Student: A phenylalanine sits in the middle of this site, between a hydrophobic patch and a run of acidic residues. The target is a diguanylate cyclase from an unclassified Sulfuricurvum, possibly just one domain.

The target sequence is: MRHVVVFTDITKLNQLATQDVLTQVANRFKFDQVLEHSIALSQRYGRPLSIMIIDVDHFKAVNDTYGHLIGDEVLKKLAKILSDGIRKSDVIARWGGEEFVVLLPDSELTSAVKLAETLRAKVAESDFTPAKNMTCSIGVVRWNDGDTPDQLLKRVDEKLYTAKESGRNRVIS

The starting minibinder, 63 residues long, is: MLTEEEVREGYSKLKKRYGKQQAELFLLAVEGAEENEAKYELYEAYRNTYLVWRRYSGARRRR

This is the structural model for those sequences.
Amino acid sequence: MRHVVVFTDITKLNQLATQDVLTQVANRFKFDQVLEHSIALSQRYGRPLSIMIIDVDHFKAVNDTYGHLIGDEVLKKLAKILSDGIRKSDVIARWGGEEFVVLLPDSELTSAVKLAETLRAKVAESDFTPAKNMTCSIGVVRWNDGDTPDQLLKRVDEKLYTAKESGRNRVIS
Amino acid sequence: MLTEEEVREGYSKLKKRYGKQQAELFLLAVEGAEENEAKYELYEAYRNTYLVWRRYSGARRRR
Repeated sequence: MRHVVVFTDITKLNQLATQDVLTQVANRFKFDQVLEHSIALSQRYGRPLSIMIIDVDHFKAVNDTYGHLIGDEVLKKLAKILSDGIRKSDVIARWGGEEFVVLLPDSELTSAVKLAETLRAKVAESDFTPAKNMTCSIGVVRWNDGDTPDQLLKRVDEKLYTAKESGRNRVIS
Repeated sequence: MLTEEEVREGYSKLKKRYGKQQAELFLLAVEGAEENEAKYELYEAYRNTYLVWRRYSGARRRR
């Protein structure tokens, strides 16, 4: 270990390990932990489980036109819209630079798709000035018996790809 | 407790999946796990994620 922050506070250590610095939602590490736990519960009790992946449409153009500071503001506002639109039992995480994932315990595919459409519409209706109106593309899948975490994530990524290729600003399940 | 070999493998896989900072937090947790409850809990979290990922990496021949 070369140079690390000296941790004198358990809260700060946990925040660095589990939260995205920019948006304060969970990070990828935390999401994988919660996903594994939720799959185990769904297997044990036969409960439905769904996930969605959300990507900001044309985010590179926002950064190219307005700079990275404005791009960061877009991501923070998106994270707030998404966080405000999900249940307390749901978990939102930043998966990549412009990608967010949401874990939906106890949710059948139809319920997850309905929520995804609500979130998509809220994003499309929101003002991201100076970037103005932004949209997002969403893939949604249900966990099926036998899916590993990586298989589930691969399937949802394929749905997101289809959403983008079919015109963006849409949900694909 | 993970062996030195398992720590090296875990670091490499955590770095690839989550980036260098997460992998370095893992090493910090390993170093302090015997002396600090918060570091032990973080070590367990990384270890469990590493073991799950390790299992799936070899899943083609699951028994």

How do they meet?

Tutor: Every structure and outcome here comes from computation, with no affinity measured. The binder's Tyr18, in helix 1, and Ala45, Tyr46 and Thr49, in helix 3, surround that phenylalanine, Phe29. Helix 2 lies against the target's Leu16 and Ala17, while binder arginines pair with its Asp32, Glu36 and Asp150. Each candidate edits the parent, the best binder so far, and is compared with it.

Student: Is predicted binding to the target diminished in the R17Y+Y18K candidate?

Tutor: Yes, greatly. In helix 1, Arg17 forms salt bridges with target Asp32 and Asp150, despite the like charge of target Arg28 nearby. Binder Tyr18 rests against the target's Arg28, Phe29 and Asp32, hydrogen-bonding to the last. The candidate has no reliable pose, so blaming the loss of this network is an inference.

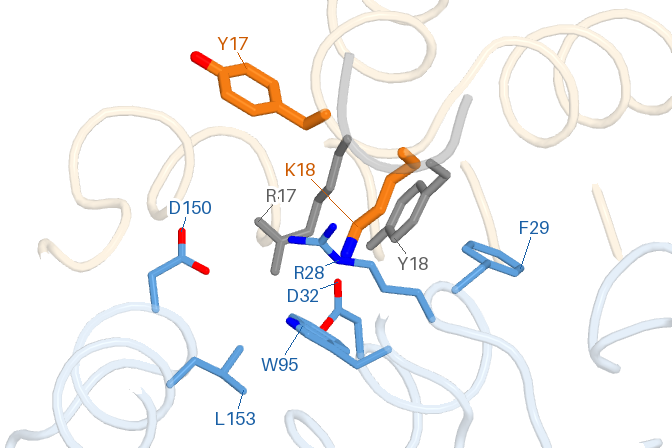
R17Y+Y18K overlaid on the parent's pose near Arg28, Phe29, Asp32 and Asp150, with old side chains gray, new ones orange and target residues blue. Dashes in these pictures mark polar contacts in a single prediction; the text follows the consensus of the predictions, so the two can differ.

Student: After K39L+Y56R, is the binder expected to attach better than before?

Tutor: Yes, it is predicted to attach better, and this becomes the parent. In helix 3, Lys39 only grazes target Leu13, whereas Leu39 meets the hydrophobic target Ile10. Arg56 gives up the tyrosine's contact with target Thr148, keeps target Pro149, and takes over the salt bridge to target Glu36 from binder Arg55. Either edit could be responsible.

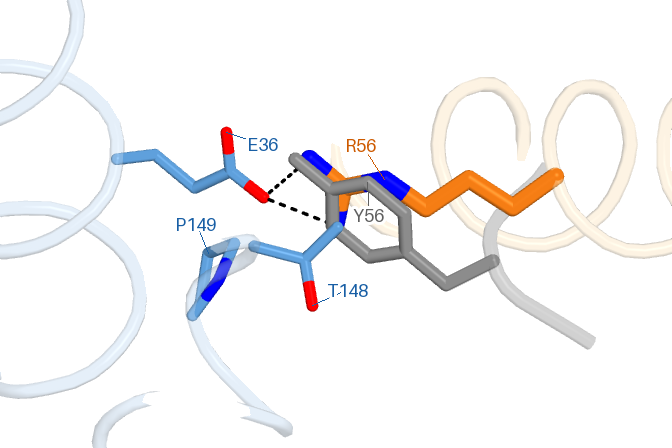
Y56R beside target Glu36, Thr148 and Pro149.

Student: Tell me whether Y18R+Q21G+L39F affects binding.

Tutor: It seems to: predicted binding weakens sharply, leaving no dependable pose. The binder loses the Tyr18 ring and puts a positive charge near target Arg28. Glycine may loosen helix 2, where Gln21 brushes target Leu16, and phenylalanine may crowd target Ile10.

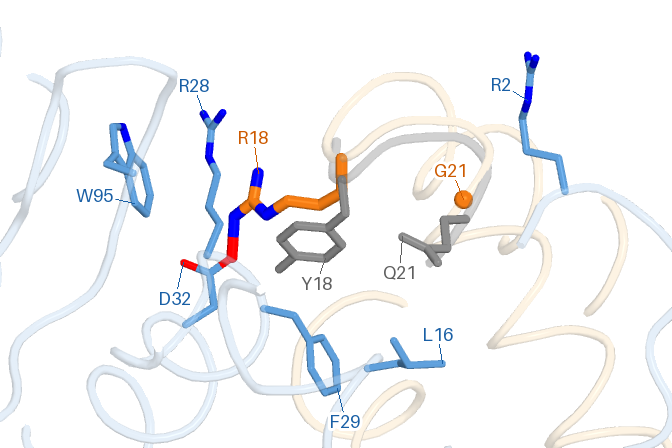
Y18R+Q21G with target Leu16, Arg28, Phe29 and Asp32.

Student: Is binding diminished with L28I+A38W+Y46G?

Tutor: Yes, severely in the prediction, and the binder's placement is uncertain. In the parent, Leu28 touches target Leu13, Ala38 just reaches target Ile10, and Tyr46 leans on target Phe29. Tryptophan may be too bulky, while glycine removes a ring and probably destabilizes helix 3.

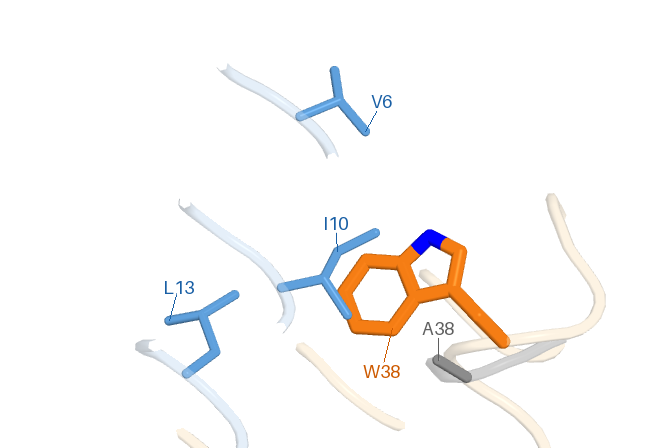
A38W overlaid on the parent's pose near target Val6, Ile10 and Leu13.

Student: Does the binder attach better after Y18R+R56N?

Tutor: No, it is predicted to attach far less well. No convincing pose emerges, but arginine cannot reproduce the binder tyrosine's ring against target Phe29, and short, neutral asparagine cannot form a salt bridge with target Glu36.

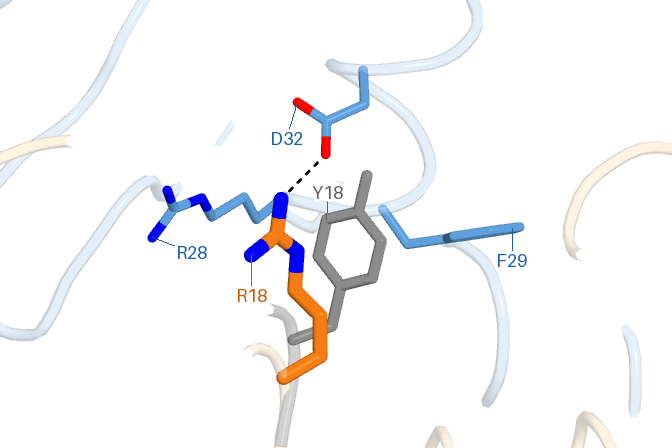
Y18R beside target Arg28, Phe29 and Asp32.

Student: Tell me whether Y46L+R56N changes how the binder binds.

Tutor: It seems to: modelled binding is much weaker, again without a trustworthy pose. Helix 3 gives up both a ring at target Phe29 and a charge at target Glu36, and either loss may matter.

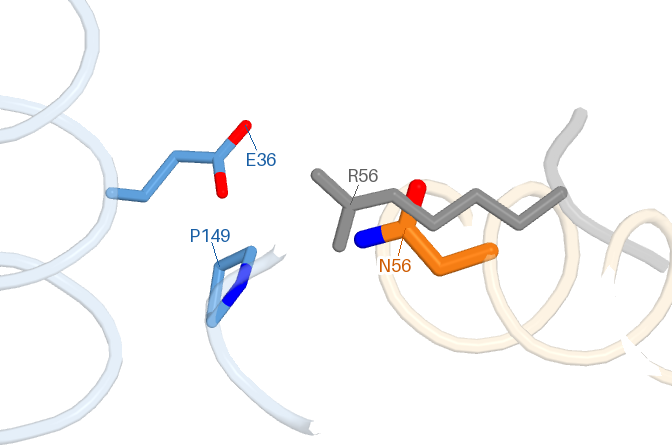
R56N beside target Glu36 and Pro149.

Student: Is binding diminished in the A45S+T49I candidate?

Tutor: No, it is predicted to be enhanced, and both edits carry forward. These helix 3 positions both ease away from target Phe29: Ser45 only skims it and target Gln33, while Ile49 settles against target Asp32. The larger isoleucine may fill the space better, though the contacts don't clearly explain the gain.

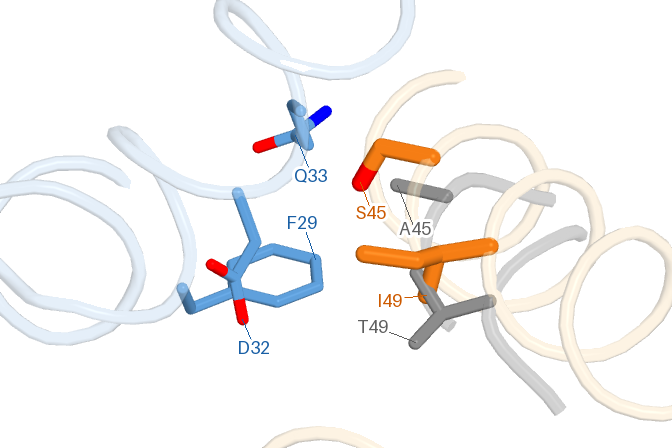
A45S+T49I with target Phe29, Asp32 and Gln33.

Student: Could you say whether the binder attaches better after E35R+Y46W?

Tutor: No, far less well by prediction. Binder position 35, in a loop, makes no lasting contact either way. Trp46 keeps target Phe29 and adds target Ala17, and binder Ser45 gains a hydrogen bond to target Gln33. These added contacts leave the drop unexplained.

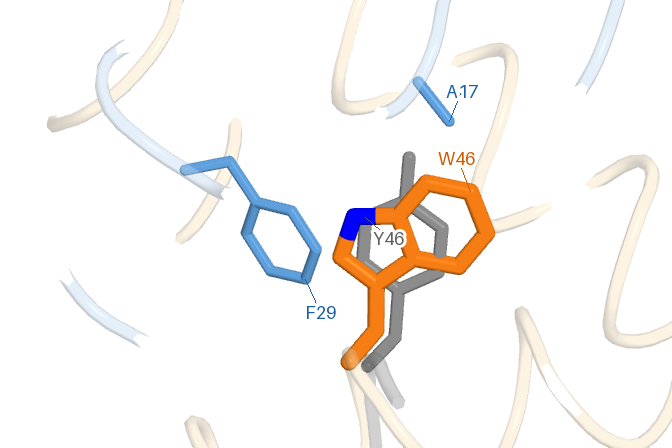
Y46W beside target Ala17 and Phe29.

Student: Does L27E+Y46A affect binding?

Tutor: It seems to: computed binding falls steeply. Binder Ala46 still touches target Phe29, but a methyl offers much less surface than a ring, and binder Ile49 leaves target Asp32. Position 27 in helix 2 stays off the target, so any effect there is presumably indirect.

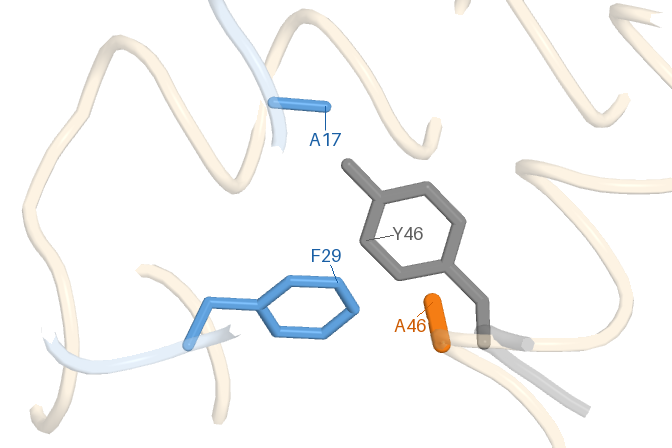
Y46A beside target Ala17 and Phe29.

Student: Is binding diminished with Q22M+L25I?

Tutor: Yes, predicted binding is much diminished. In helix 2, Gln22 hydrogen-bonds to the backbone of target Ala17 and touches target Phe29. Methionine touches both but loses that bond. Binder Ile25 keeps the target's Leu16 and Ala17 and adds its Leu13. The missing bond is a plausible cause, although isoleucine also suits helices less than leucine does.

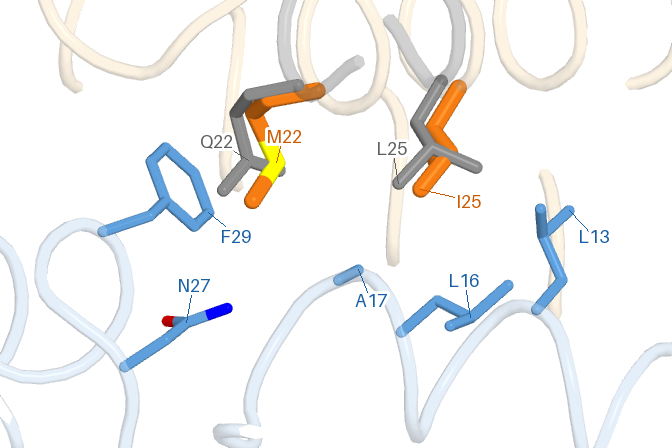
Q22M+L25I with target Leu13, Leu16, Ala17 and Phe29.

Student: After E31Y+R56Y, does the binder attach better?

Tutor: No, it is expected to attach less well. Position 31 in helix 2 stays clear of the target. Binder Tyr56 lies against the target's Thr148 and Pro149 again, without the salt bridge to its Glu36, which suggests that charge serves better here than a ring.

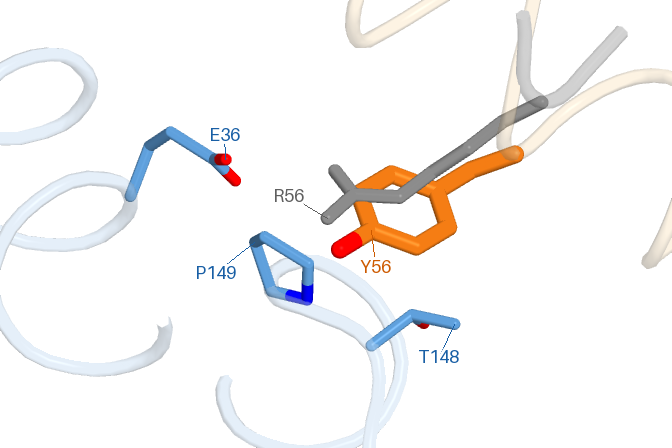
R56Y beside target Glu36, Thr148 and Pro149.

Student: Tell me whether E31S+Y46M affects binding.

Tutor: It seems to: predicted binding weakens greatly. Binder Ser31 has no steady partner either. Met46 still meets target Phe29, but binder Gln22 slips off that ring. A flexible chain may support this cluster less well than tyrosine.

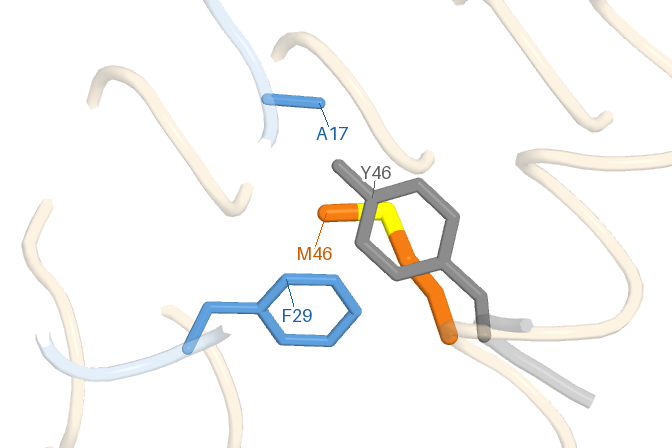
Y46M beside target Ala17 and Phe29.

Student: Is binding diminished in the G32H+L39Y+V52R candidate?

Tutor: Yes, it is predicted to be. His32 in helix 2 finds no stable contact. In helix 3, two glancing contacts become closer: Tyr39 presses on target Leu13, and Arg52 forms a salt bridge with target Glu36. Binder Ile49 shifts from the target's Asp32 to its Phe29. None of this clearly accounts for the decline.

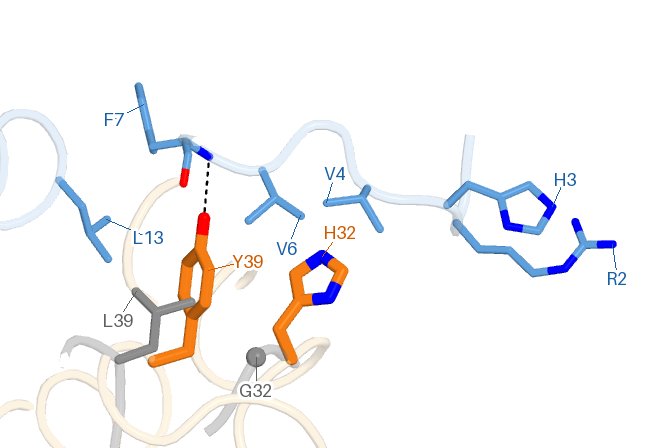
G32H+L39Y with target Val4, Val6, Phe7 and Leu13.

Student: Does the binder attach better after Q22N+L28E?

Tutor: No, modelled attachment is far poorer. In helix 2, the shorter Asn22 keeps the backbone bond to target Ala17 but no longer reaches target Phe29. Glu28 loses leucine's light touch on target Leu13 and brings a possibly unwelcome charge near that hydrophobic patch. Binder Leu42 also leaves target Ala17.

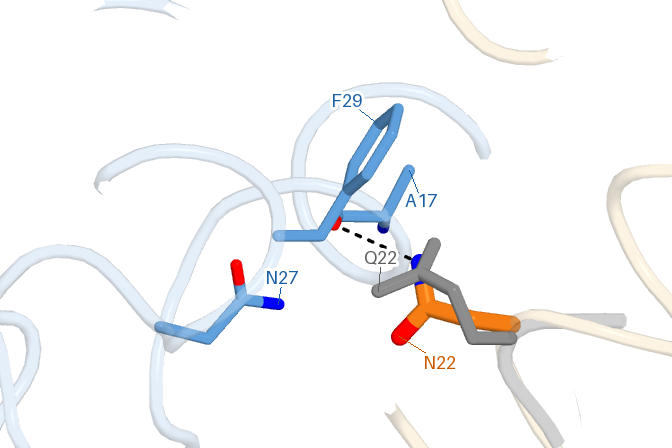
Q22N beside target Ala17, Asn27 and Phe29.

Student: Tell me whether N36S+I49M+V52I affects binding.

Tutor: It seems to: predicted binding improves, making this the parent. Where binder Ile49 rests only on target Asp32, the long, flexible Met49 spans the target's Phe29, Asp32, Gln33 and Glu36. Binder Ile52 sits closer against target Glu36 than valine does, and binder Leu14 joins the cluster around Phe29. The binder's loop position 36 still just grazes target Ile10. Fuller packing probably helps, though no edit is tested alone.

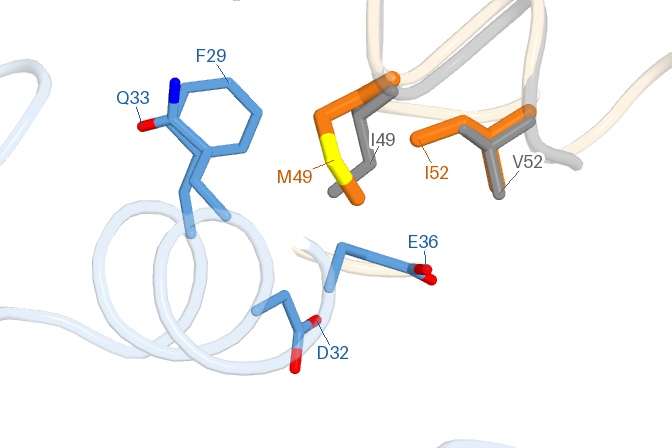
I49M+V52I with target Phe29, Asp32, Gln33 and Glu36.

Student: Is binding diminished with Q21L+Q22N+Y46F?

Tutor: Yes, computed binding is diminished. Binder Leu21 only brushes target Leu16, as glutamine does, and Phe46 keeps a ring on target Phe29 without the hydroxyl. Binder Asn22 retains its backbone bond, but it and binder Leu14 lose Phe29, while binder Leu42 loses target Ala17. That thinner packing may be the cost.

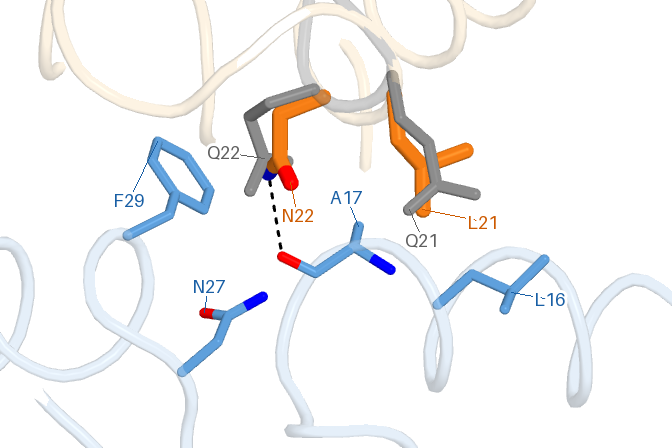
Q21L+Q22N with target Leu16, Ala17, Asn27 and Phe29.

Student: Could you say whether the binder attaches better after Q22N+L39Y+M49T?

Tutor: No, it is predicted to attach far less well. Binder Tyr39 gains packing against target Leu13, but Asn22 again holds only its backbone bond, and little Thr49 scarcely reaches target Phe29. The binder's Leu14, Leu42 and Ile52 lose their contacts too. The two shortened side chains probably leave the centre underfilled.

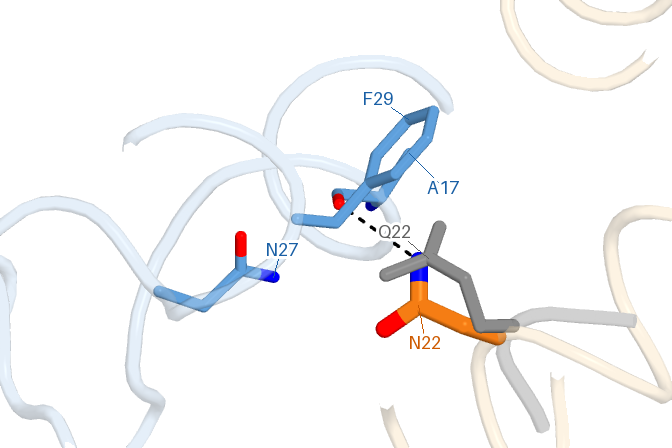
Q22N with target Ala17, Asn27 and Phe29.

Student: Which design comes out best overall?

Tutor: The one carrying N36S+K39L+A45S+T49M+V52I+Y56R relative to the start. It is predicted to bind far better than the starting design, with a confidently modelled interface.

Its sequence is: MLTEEEVREGYSKLKKRYGKQQAELFLLAVEGAEESEALYELYESYRNMYLIWRRRSGARRRR

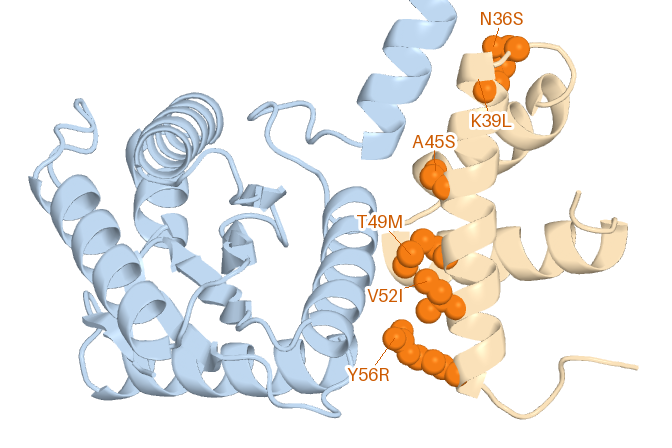
The final complex, with the target pale blue, the binder pale orange and side chains that differ from the start as orange spheres.

Student: What does this target want from a binder?

Tutor: The predictions favor enclosing target Phe29 with the binder's Leu14, Tyr18, Gln22, Tyr46 and Met49. That means tyrosine rings at 18 and 46, a long hydrophobic chain at 49, and an amide at 22 that reaches both Phe29 and the backbone of target Ala17. Beside them, binder Leu25 and Leu42 cover the hydrophobic patch around that alanine.

On the acidic side, the favored design pairs binder Arg17 with target Asp32 and Asp150, and Tyr18 adds a hydrogen bond to Asp32. Binder Arg56 pairs with target Glu36, with binder Ile52 packed alongside.

The predictions disfavor candidates that replace the binder's Tyr18, Gln22 or Tyr46, shorten Met49, or remove the charge at 56, even when new contacts appear elsewhere. Since every candidate combines edits, each of these preferences remains an inference.